A minibinder against RNA pyrophosphohydrolase from Rhodospirillales

The surface that this binder covered on the Rhodospirillales RNA pyrophosphohydrolase combined charged and polar side chains, projecting from strands and loops, with a neighbouring stretch of aromatic and aliphatic residues. The binder, a helical protein of 79 residues, lay across both, mainly by way of its first helix. All structures here were predicted, and every stated effect on binding came from a computed interface score rather than an experiment.

Target sequence: MTITKFERRPYRRCVGITLFNKKGQVFVAQRLDQKENAWQMPQGGMEKTETPSEAAIRELEEEIGTADVKILAESKDWHHYDLPSYLADKIWNGRFRGQTQKWFAMEFLGEDTAIKPSDVDKPEFSEWRWVELELLPSLAISFKKAIYQSIAEEFAALANTLRANNF

Starting binder: DDDDDESEEDSDRMSDRIVESFMYFMDVLEKAARKGSPALERAAEAVEAKAYSLPFPNPSEKDEFMRILRSEIEILRRQ

Folding the sequences together gives this model.
Amino acid sequence: MTITKFERRPYRRCVGITLFNKKGQVFVAQRLDQKENAWQMPQGGMEKTETPSEAAIRELEEEIGTADVKILAESKDWHHYDLPSYLADKIWNGRFRGQTQKWFAMEFLGEDTAIKPSDVDKPEFSEWRWVELELLPSLAISFKKAIYQSIAEEFAALANTLRANNF
Amino acid sequence: DDDDDESEEDSDRMSDRIVESFMYFMDVLEKAARKGSPALERAAEAVEAKAYSLPFPNPSEKDEFMRILRSEIEILRRQ
Repeated sequence: MTITKFERRPYRRCVGITLFNKKGQVFVAQRLDQKENAWQMPQGGMEKTETPSEAAIRELEEEIGTADVKILAESKDWHHYDLPSYLADKIWNGRFRGQTQKWFAMEFLGEDTAIKPSDVDKPEFSEWRWVELELLPSLAISFKKAIYQSIAEEFAALANTLRANNF
Repeated sequence: DDDDDESEEDSDRMSDRIVESFMYFMDVLEKAARKGSPALERAAEAVEAKAYSLPFPNPSEKDEFMRILRSEIEILRRQ
């Protein structure tokens, strides 16, 4: 059985961040280029010299302006998606099959006033809020819903622990 | 050659953003197409305007993005 040239391509490695506050709520933001009611957790590509956890801290700081956090957990699996056919040969010089993402649960240790997505060098977000973890799939655009469902399920115990400790 | 560093100038970050923008726009367009031609045409107009205003790193990348997007819109018109 012969796999296609596309299926031989590596995935582009990325990280995602589930950032909890002390109440067990999760940070979500709207991208500048998207219509209202499409909310996402921070994410971005890994650099060649980084571990996934190093990339996650760097991406978080670049996107929201603070890295005052501690890592609570790393997702068990990498979460893949393939590029749709209309993009596959046109972006990343045709070198990648799609993205793969490792996810990190973190606790925010600072004050909300330190979260400044509009004040970073290359702003990506317009609005942000804290939401309940369970709402993530309903807030996401369709191609992120499955990943966000998996992440909400995997990190549910962490959210419950933070909720209990806060009271 | 290990010194090919695509992320040095944030070009990789822009490509990641562009991928997700395109996929977001296609989600909007595909949903509109299922509602019918008037919905699709309103969505296409809005999506093209938003795409045109994105901060592309160069004109060549913008031209290619718009070309692919318009081609996909035409495919949706034909079902």

In the starting model, the binder's first helix placed Asp12 and Asp16 beside target Arg12, and Glu20 between target Arg31 and Lys144. Binder Val19, Phe22 and Met23 met the greasier stretch, which included target Tyr86, Leu87, Ile91 and Trp92. Each variant was made from, and compared with, the best design up to that point, called the reference.

The variant E20D/F22L/K50R was far inferior by the score. It could not be placed on the target with confidence, so only the old contacts offered clues. Binder Glu20 had formed salt bridges with target Arg31 and Lys144 and a hydrogen bond with Gln43. Binder Phe22 had rested against target Tyr86 and Leu87, and binder Lys50, in the second helix, had hydrogen-bonded to the backbone of target Leu32. Aspartate keeps glutamate's charge but has less reach, a plausible problem, though no swap could be blamed individually.

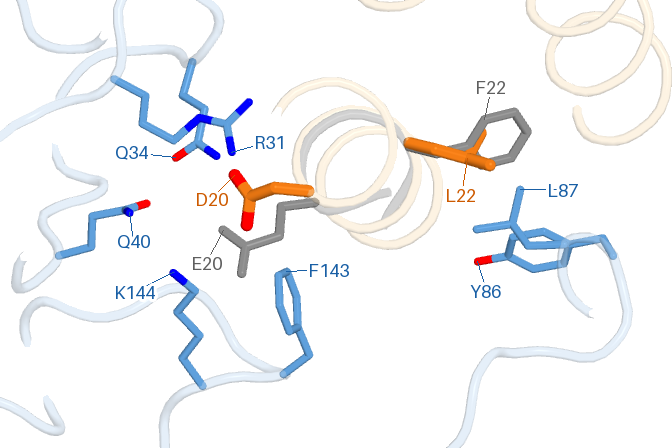
E20D and F22L laid onto the earlier pose near target Arg31, Tyr86, Leu87 and Lys144, with old side chains in gray, new ones in orange and target residues in blue. Each close-up shows one of several predicted models, with close polar atoms joined by dashes; only those that persist from model to model count as bonds in the text.

S15D/E72D left predicted affinity about where it was. In the first helix, binder Ser15 had only grazed target Trp92, whereas aspartate lay against Ile91 and Trp92 and hydrogen-bonded to the Trp92 backbone. In the third helix, binder Asp72 hydrogen-bonded to target Tyr86, which the glutamate had leaned on. The pose shifted, however, costing binder Arg17 its contacts with target Arg31 and Glu124 and bringing binder Glu9 close to the like charge of target Glu47. Gains and losses may have cancelled, and the reference stayed.

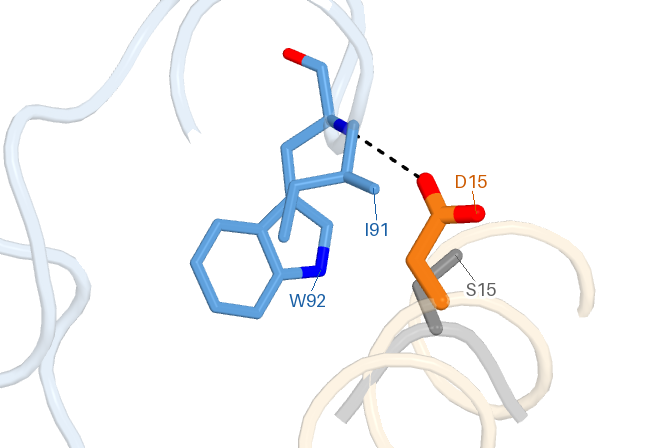
S15D beside target Ile91 and Trp92.

With D16Y/E20D/Y24H, predicted affinity fell steeply, and no reliable pose emerged. All the swaps lay in the first helix. Tyrosine removed the charge that had paired binder Asp16 with target Arg12, and histidine offered less surface than binder Tyr24 had laid against target Gln34 and Ile141. The recurrence of E20D in a badly ranked variant raised suspicion without isolating it.

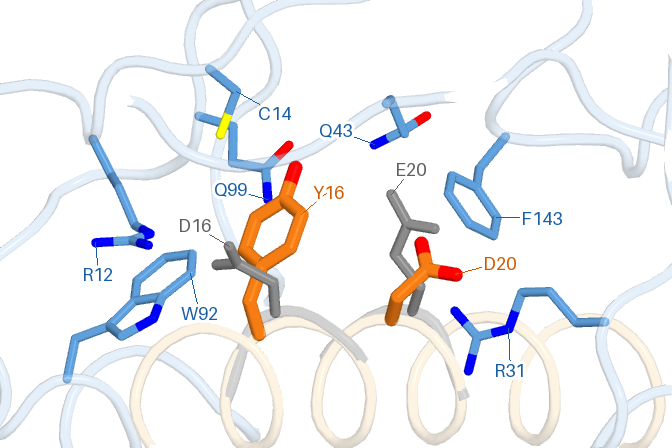
E20D and D16Y laid onto the earlier pose near target Arg12, Arg31, Gln43 and Trp92.

Y24R/M26Q/R67Y was inferior by the score, and its placement was also uncertain. It gave up the ring of binder Tyr24 and the nonpolar contact between binder Met26 and target Tyr86. In the third helix, it removed a likely repulsion between binder Arg67 and target Lys90. Any benefit there was apparently outweighed, perhaps because more polar side chains suited the other positions poorly.

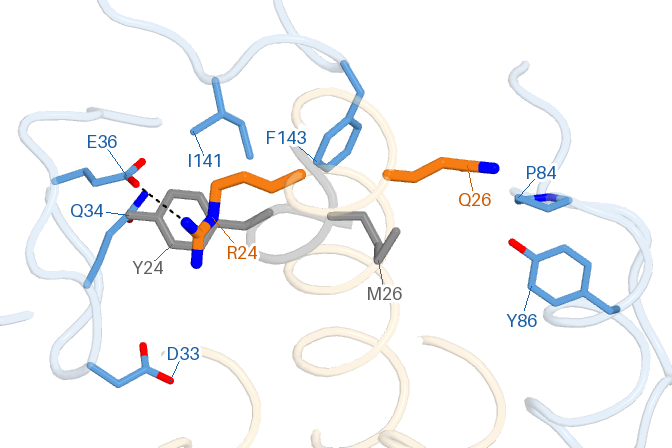
Y24R and M26Q with target Gln34, Tyr86, Ile141 and Phe143.

K31R made no appreciable difference to the score and was not kept. Neither lysine nor arginine at this position of the binder's first helix touched the target consistently, and the charge was unchanged.

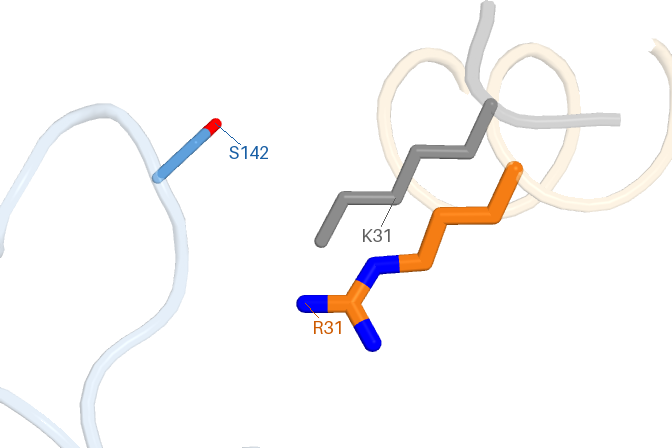
K31R and target Ser142.

Predicted affinity likewise held level for K50N. Binder Lys50 had lain against target Asp33 and hydrogen-bonded to the Leu32 backbone, while the shorter asparagine merely brushed Asp33 and Lys35. The lysine's contacts therefore seemed dispensable, though it remained in the reference.

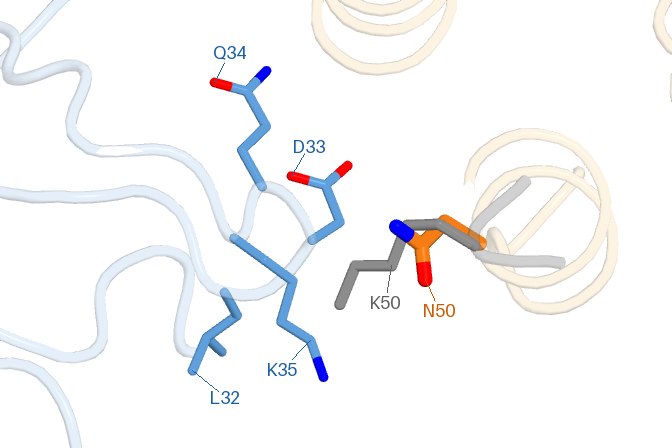
K50N near target Leu32, Asp33 and Lys35.

E20L/R67S sent predicted affinity sharply down and left no trustworthy pose. Serine took away the positive charge near target Lys90, which would not obviously be harmful. Leucine at binder position 20, though, could form neither the salt bridges to target Arg31 and Lys144 nor the hydrogen bond to Gln43. Every variant altering Glu20 had fared very badly, suggesting that both its charge and its length mattered, although it was never changed alone.

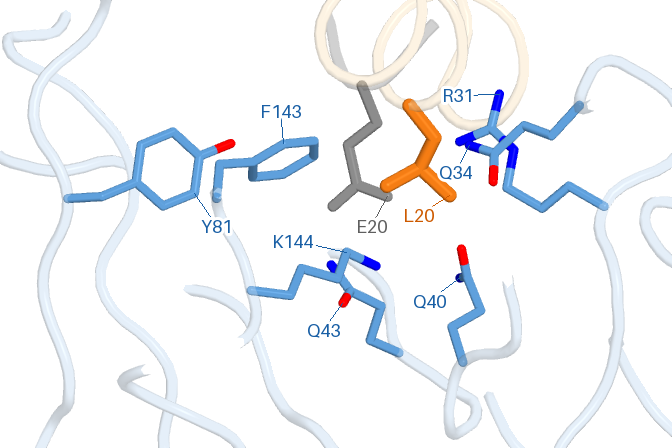
E20L laid onto the earlier pose among target Arg31, Gln43, Phe143 and Lys144.

By the score, D10W was on a par with the reference and did not replace it. This position, early in the binder's first helix, had no lasting contact with the target before or after. Even a large aromatic ring found nothing to settle against.

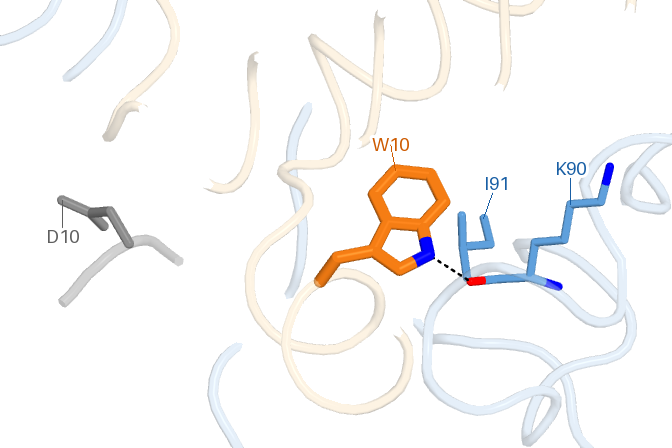
D10W, with the old binder laid onto the new pose, and target Lys90 and Ile91.

D16N left the score essentially unmoved. Binder Asp16 had formed a salt bridge with target Arg12, and the neutral asparagine instead touched and hydrogen-bonded to target Gln99. A small polar residue could apparently find a partner here without a charge. The aspartate was retained.

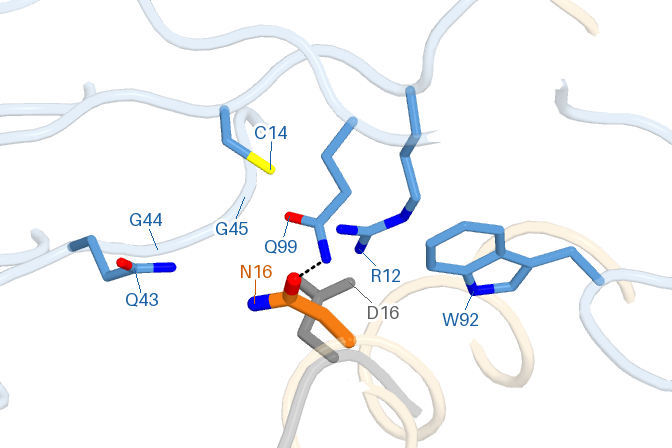
D16N near target Arg12, Trp92 and Gln99.

For E64S, predicted affinity neither rose nor fell noticeably, so the reference stood. Binder Glu64, in the third helix, had made only glancing contact with target Lys90, and serine made no regular contact. Opposite charges in such loose proximity seemed to be worth little.

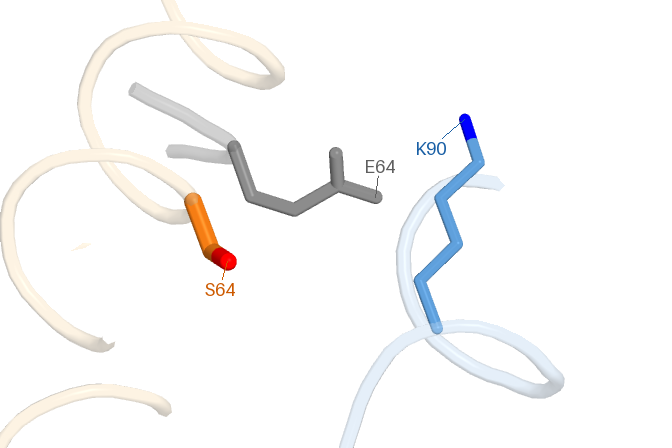
E64S and target Lys90.

R13L/S21N/F25W proved greatly inferior by the score and gave no dependable pose. Of these first-helix residues, binder Arg13 had no stable partner at this stage, Phe25 only skimmed target Asp33, and Ser21 hydrogen-bonded to target Arg31 and Asp33. Larger side chains at positions 21 and 25 may have crowded that part of the target, but the effects could not be separated.

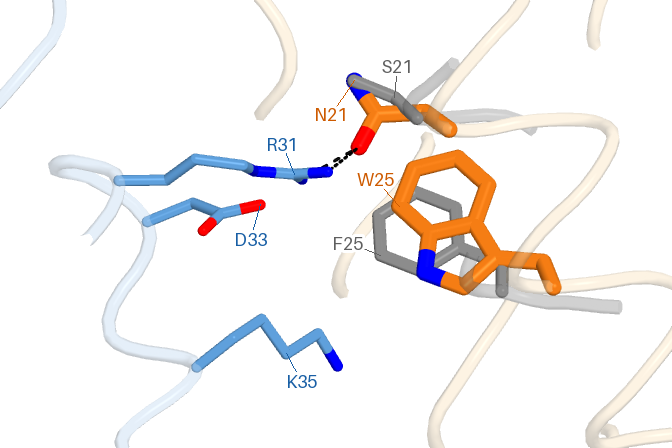
S21N and F25W near target Arg31, Asp33 and Lys35.

R17K raised predicted affinity and became the new reference. Binder Arg17, in the first helix, had touched target Glu124 while holding its charge close to target Arg31. Lysine preserved the backbone hydrogen bond to Arg31, lost that close approach of like charges, and formed a salt bridge with Glu124. Binder Tyr24 also gained contact with target Ala38. The likely lesson was that the same charge can serve better when it is placed differently.

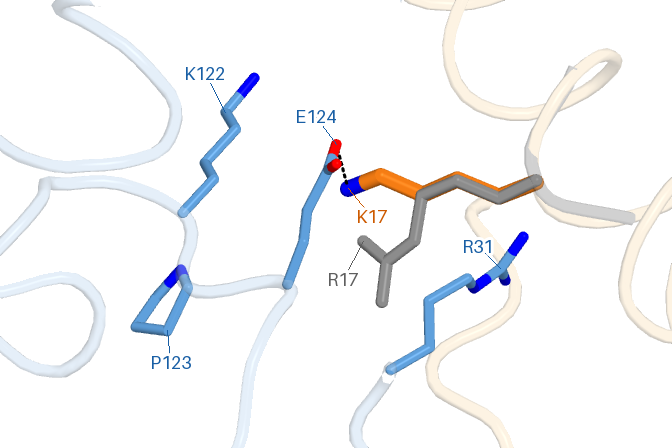
R17K with target Arg31, Lys122 and Glu124.

S15N/V19A was far superior by the score, and both swaps were carried forward with Lys17. Where binder Ser15 had hardly reached target Trp92, asparagine lay against Ile91 and Trp92 and hydrogen-bonded to the Trp92 backbone. Binder Val19 had contacted target Ile91 and Trp92, while the smaller alanine met Leu83 and Trp92. Further back along the helix, binder Glu8 gained a salt bridge with target Arg95, and binder Glu9 a hydrogen bond to the backbone of target Lys48. A few contacts disappeared, including that of binder Met26 with target Tyr86.

Aspartate at position 15 had made similar contacts in S15D/E72D with no net benefit, so those contacts alone did not explain the gain. Alanine may have let the helix seat more closely, or a neutral amide may have suited the site better, but neither swap was tested separately.

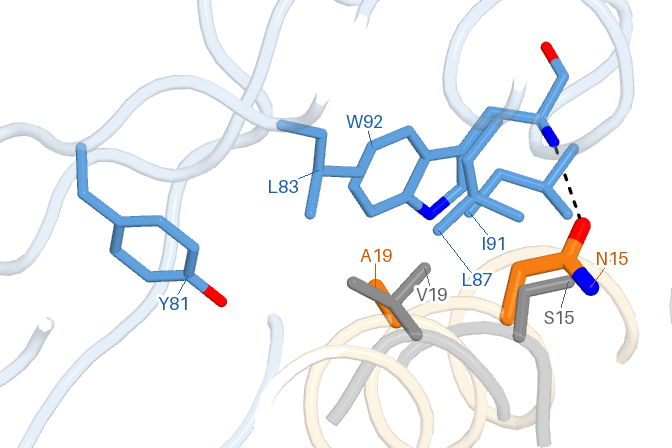
V19A and S15N against target Leu83, Ile91 and Trp92.

Predicted affinity fell with S21Q. The hydroxyl of binder Ser21 had hydrogen-bonded to target Arg31 and Asp33, whereas glutamine kept only a faint contact with Arg31. A helical turn away, binder Tyr24 lost its contacts with target Arg31 and Phe143 and its hydrogen bond to Gln40. Glutamine is also polar, so size and geometry were the likelier problem, in keeping with the earlier variant containing S21N.

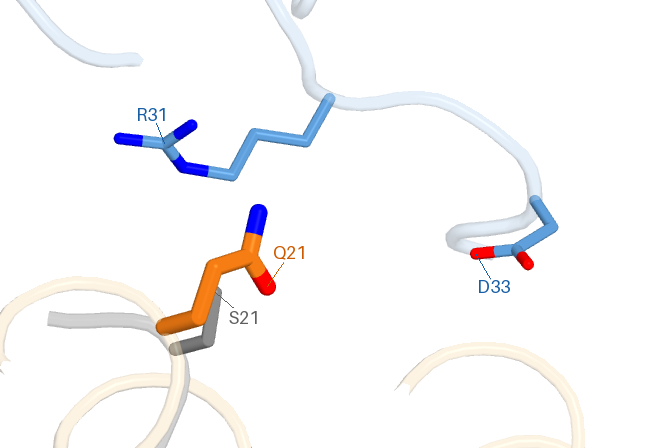
S21Q beside target Arg31 and Asp33.

R13D/S21H ranked far below the reference. By now binder Arg13 was engaged, forming salt bridges with target Glu47 and Glu62 despite the nearby target Arg58. Aspartate abandoned those acids and paired with target Arg12. Histidine at position 21 lost the serine's hydrogen bonds and only grazed target Gln34. Binder Asn15 also lost its hydrogen bond to the backbone of target Trp92, suggesting a disturbance beyond the swapped sites.

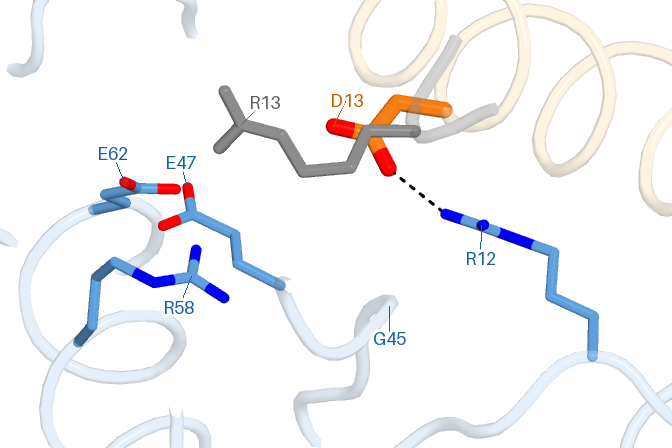
R13D among target Arg12, Glu47, Arg58 and Glu62.

R13S on its own caused a large fall in predicted affinity. Serine could not replace the salt bridges to target Glu47 and Glu62 and made only a marginal contact with target Arg12. Binder Glu8 lost its snug contact with target Arg95, and binder Glu9 its hydrogen bond to target Lys48. A new salt bridge between binder Asp12 and target Arg12 did not compensate. The long, positive Arg13 thus appeared to anchor this end of the helix in the current pose.

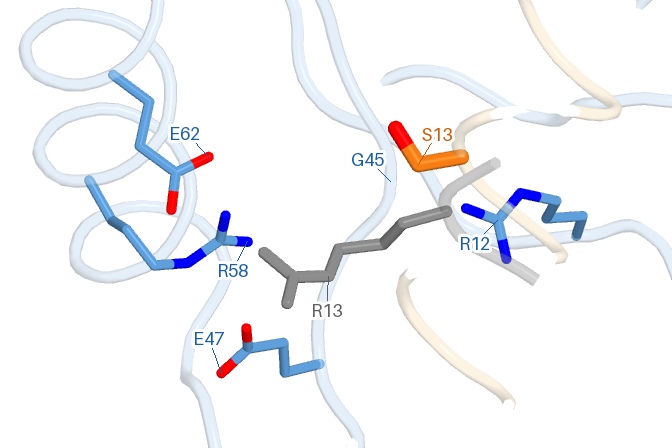
R13S with target Arg12, Glu47 and Glu62.

P55E/E72Q/R78Q was superior by the score and was adopted whole. Binder Pro55, in a loop, had no persistent contact, but glutamate there formed a salt bridge with target Lys122. In the third helix, binder Gln72 touched and hydrogen-bonded to target Tyr86 just as the glutamate had, and position 78 stayed clear of the target. Binder Lys17 lost salt bridges with target Glu59 and Glu63. The new pair with Lys122 was the most visible explanation, though the credit could not be assigned to one swap.

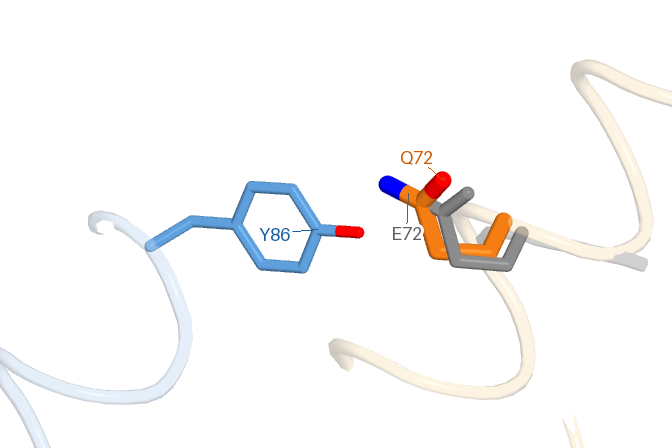
E72Q beside target Tyr86.

The best design overall carried S15N/R17K/V19A/P55E/E72Q/R78Q. It was far superior to the start by the score, and its interface was predicted with confidence.

Final binder: DDDDDESEEDSDRMNDKIAESFMYFMDVLEKAARKGSPALERAAEAVEAKAYSLEFPNPSEKDEFMRILRSQIEILRQQ

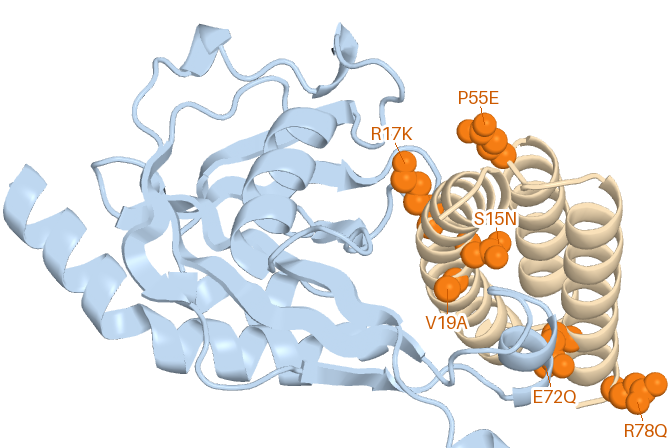
The whole final complex, with the target in pale blue, the binder in pale orange and side chains that differ from the start as orange spheres.

For this target, the predictions favored a first helix with precisely placed charges and small side chains where the fit appeared close. Single swaps gave the clearest support to binder Arg13 reaching target Glu47 and Glu62, Lys17 pairing with target Glu124, and a small Ser21 hydrogen-bonding to target Arg31 and Asp33. Combined swaps supported keeping binder Glu20 between target Arg31 and Lys144, placing Asn15 and Ala19 against target Trp92, and keeping an aromatic Tyr24 near target Ile141 and Phe143. Binder Phe22 and Met23 supplied nonpolar cover for target Leu83, Tyr86, Leu87 and Phe143, while an acid at position 55 could reach target Lys122.

The predictions argued against removing the positive charge at binder position 13, enlarging Ser21 and, less directly, shortening or neutralizing Glu20. Binder position 16 accepted either aspartate or asparagine, and the single swaps at positions 10, 31, 50 and 64 made little computed difference.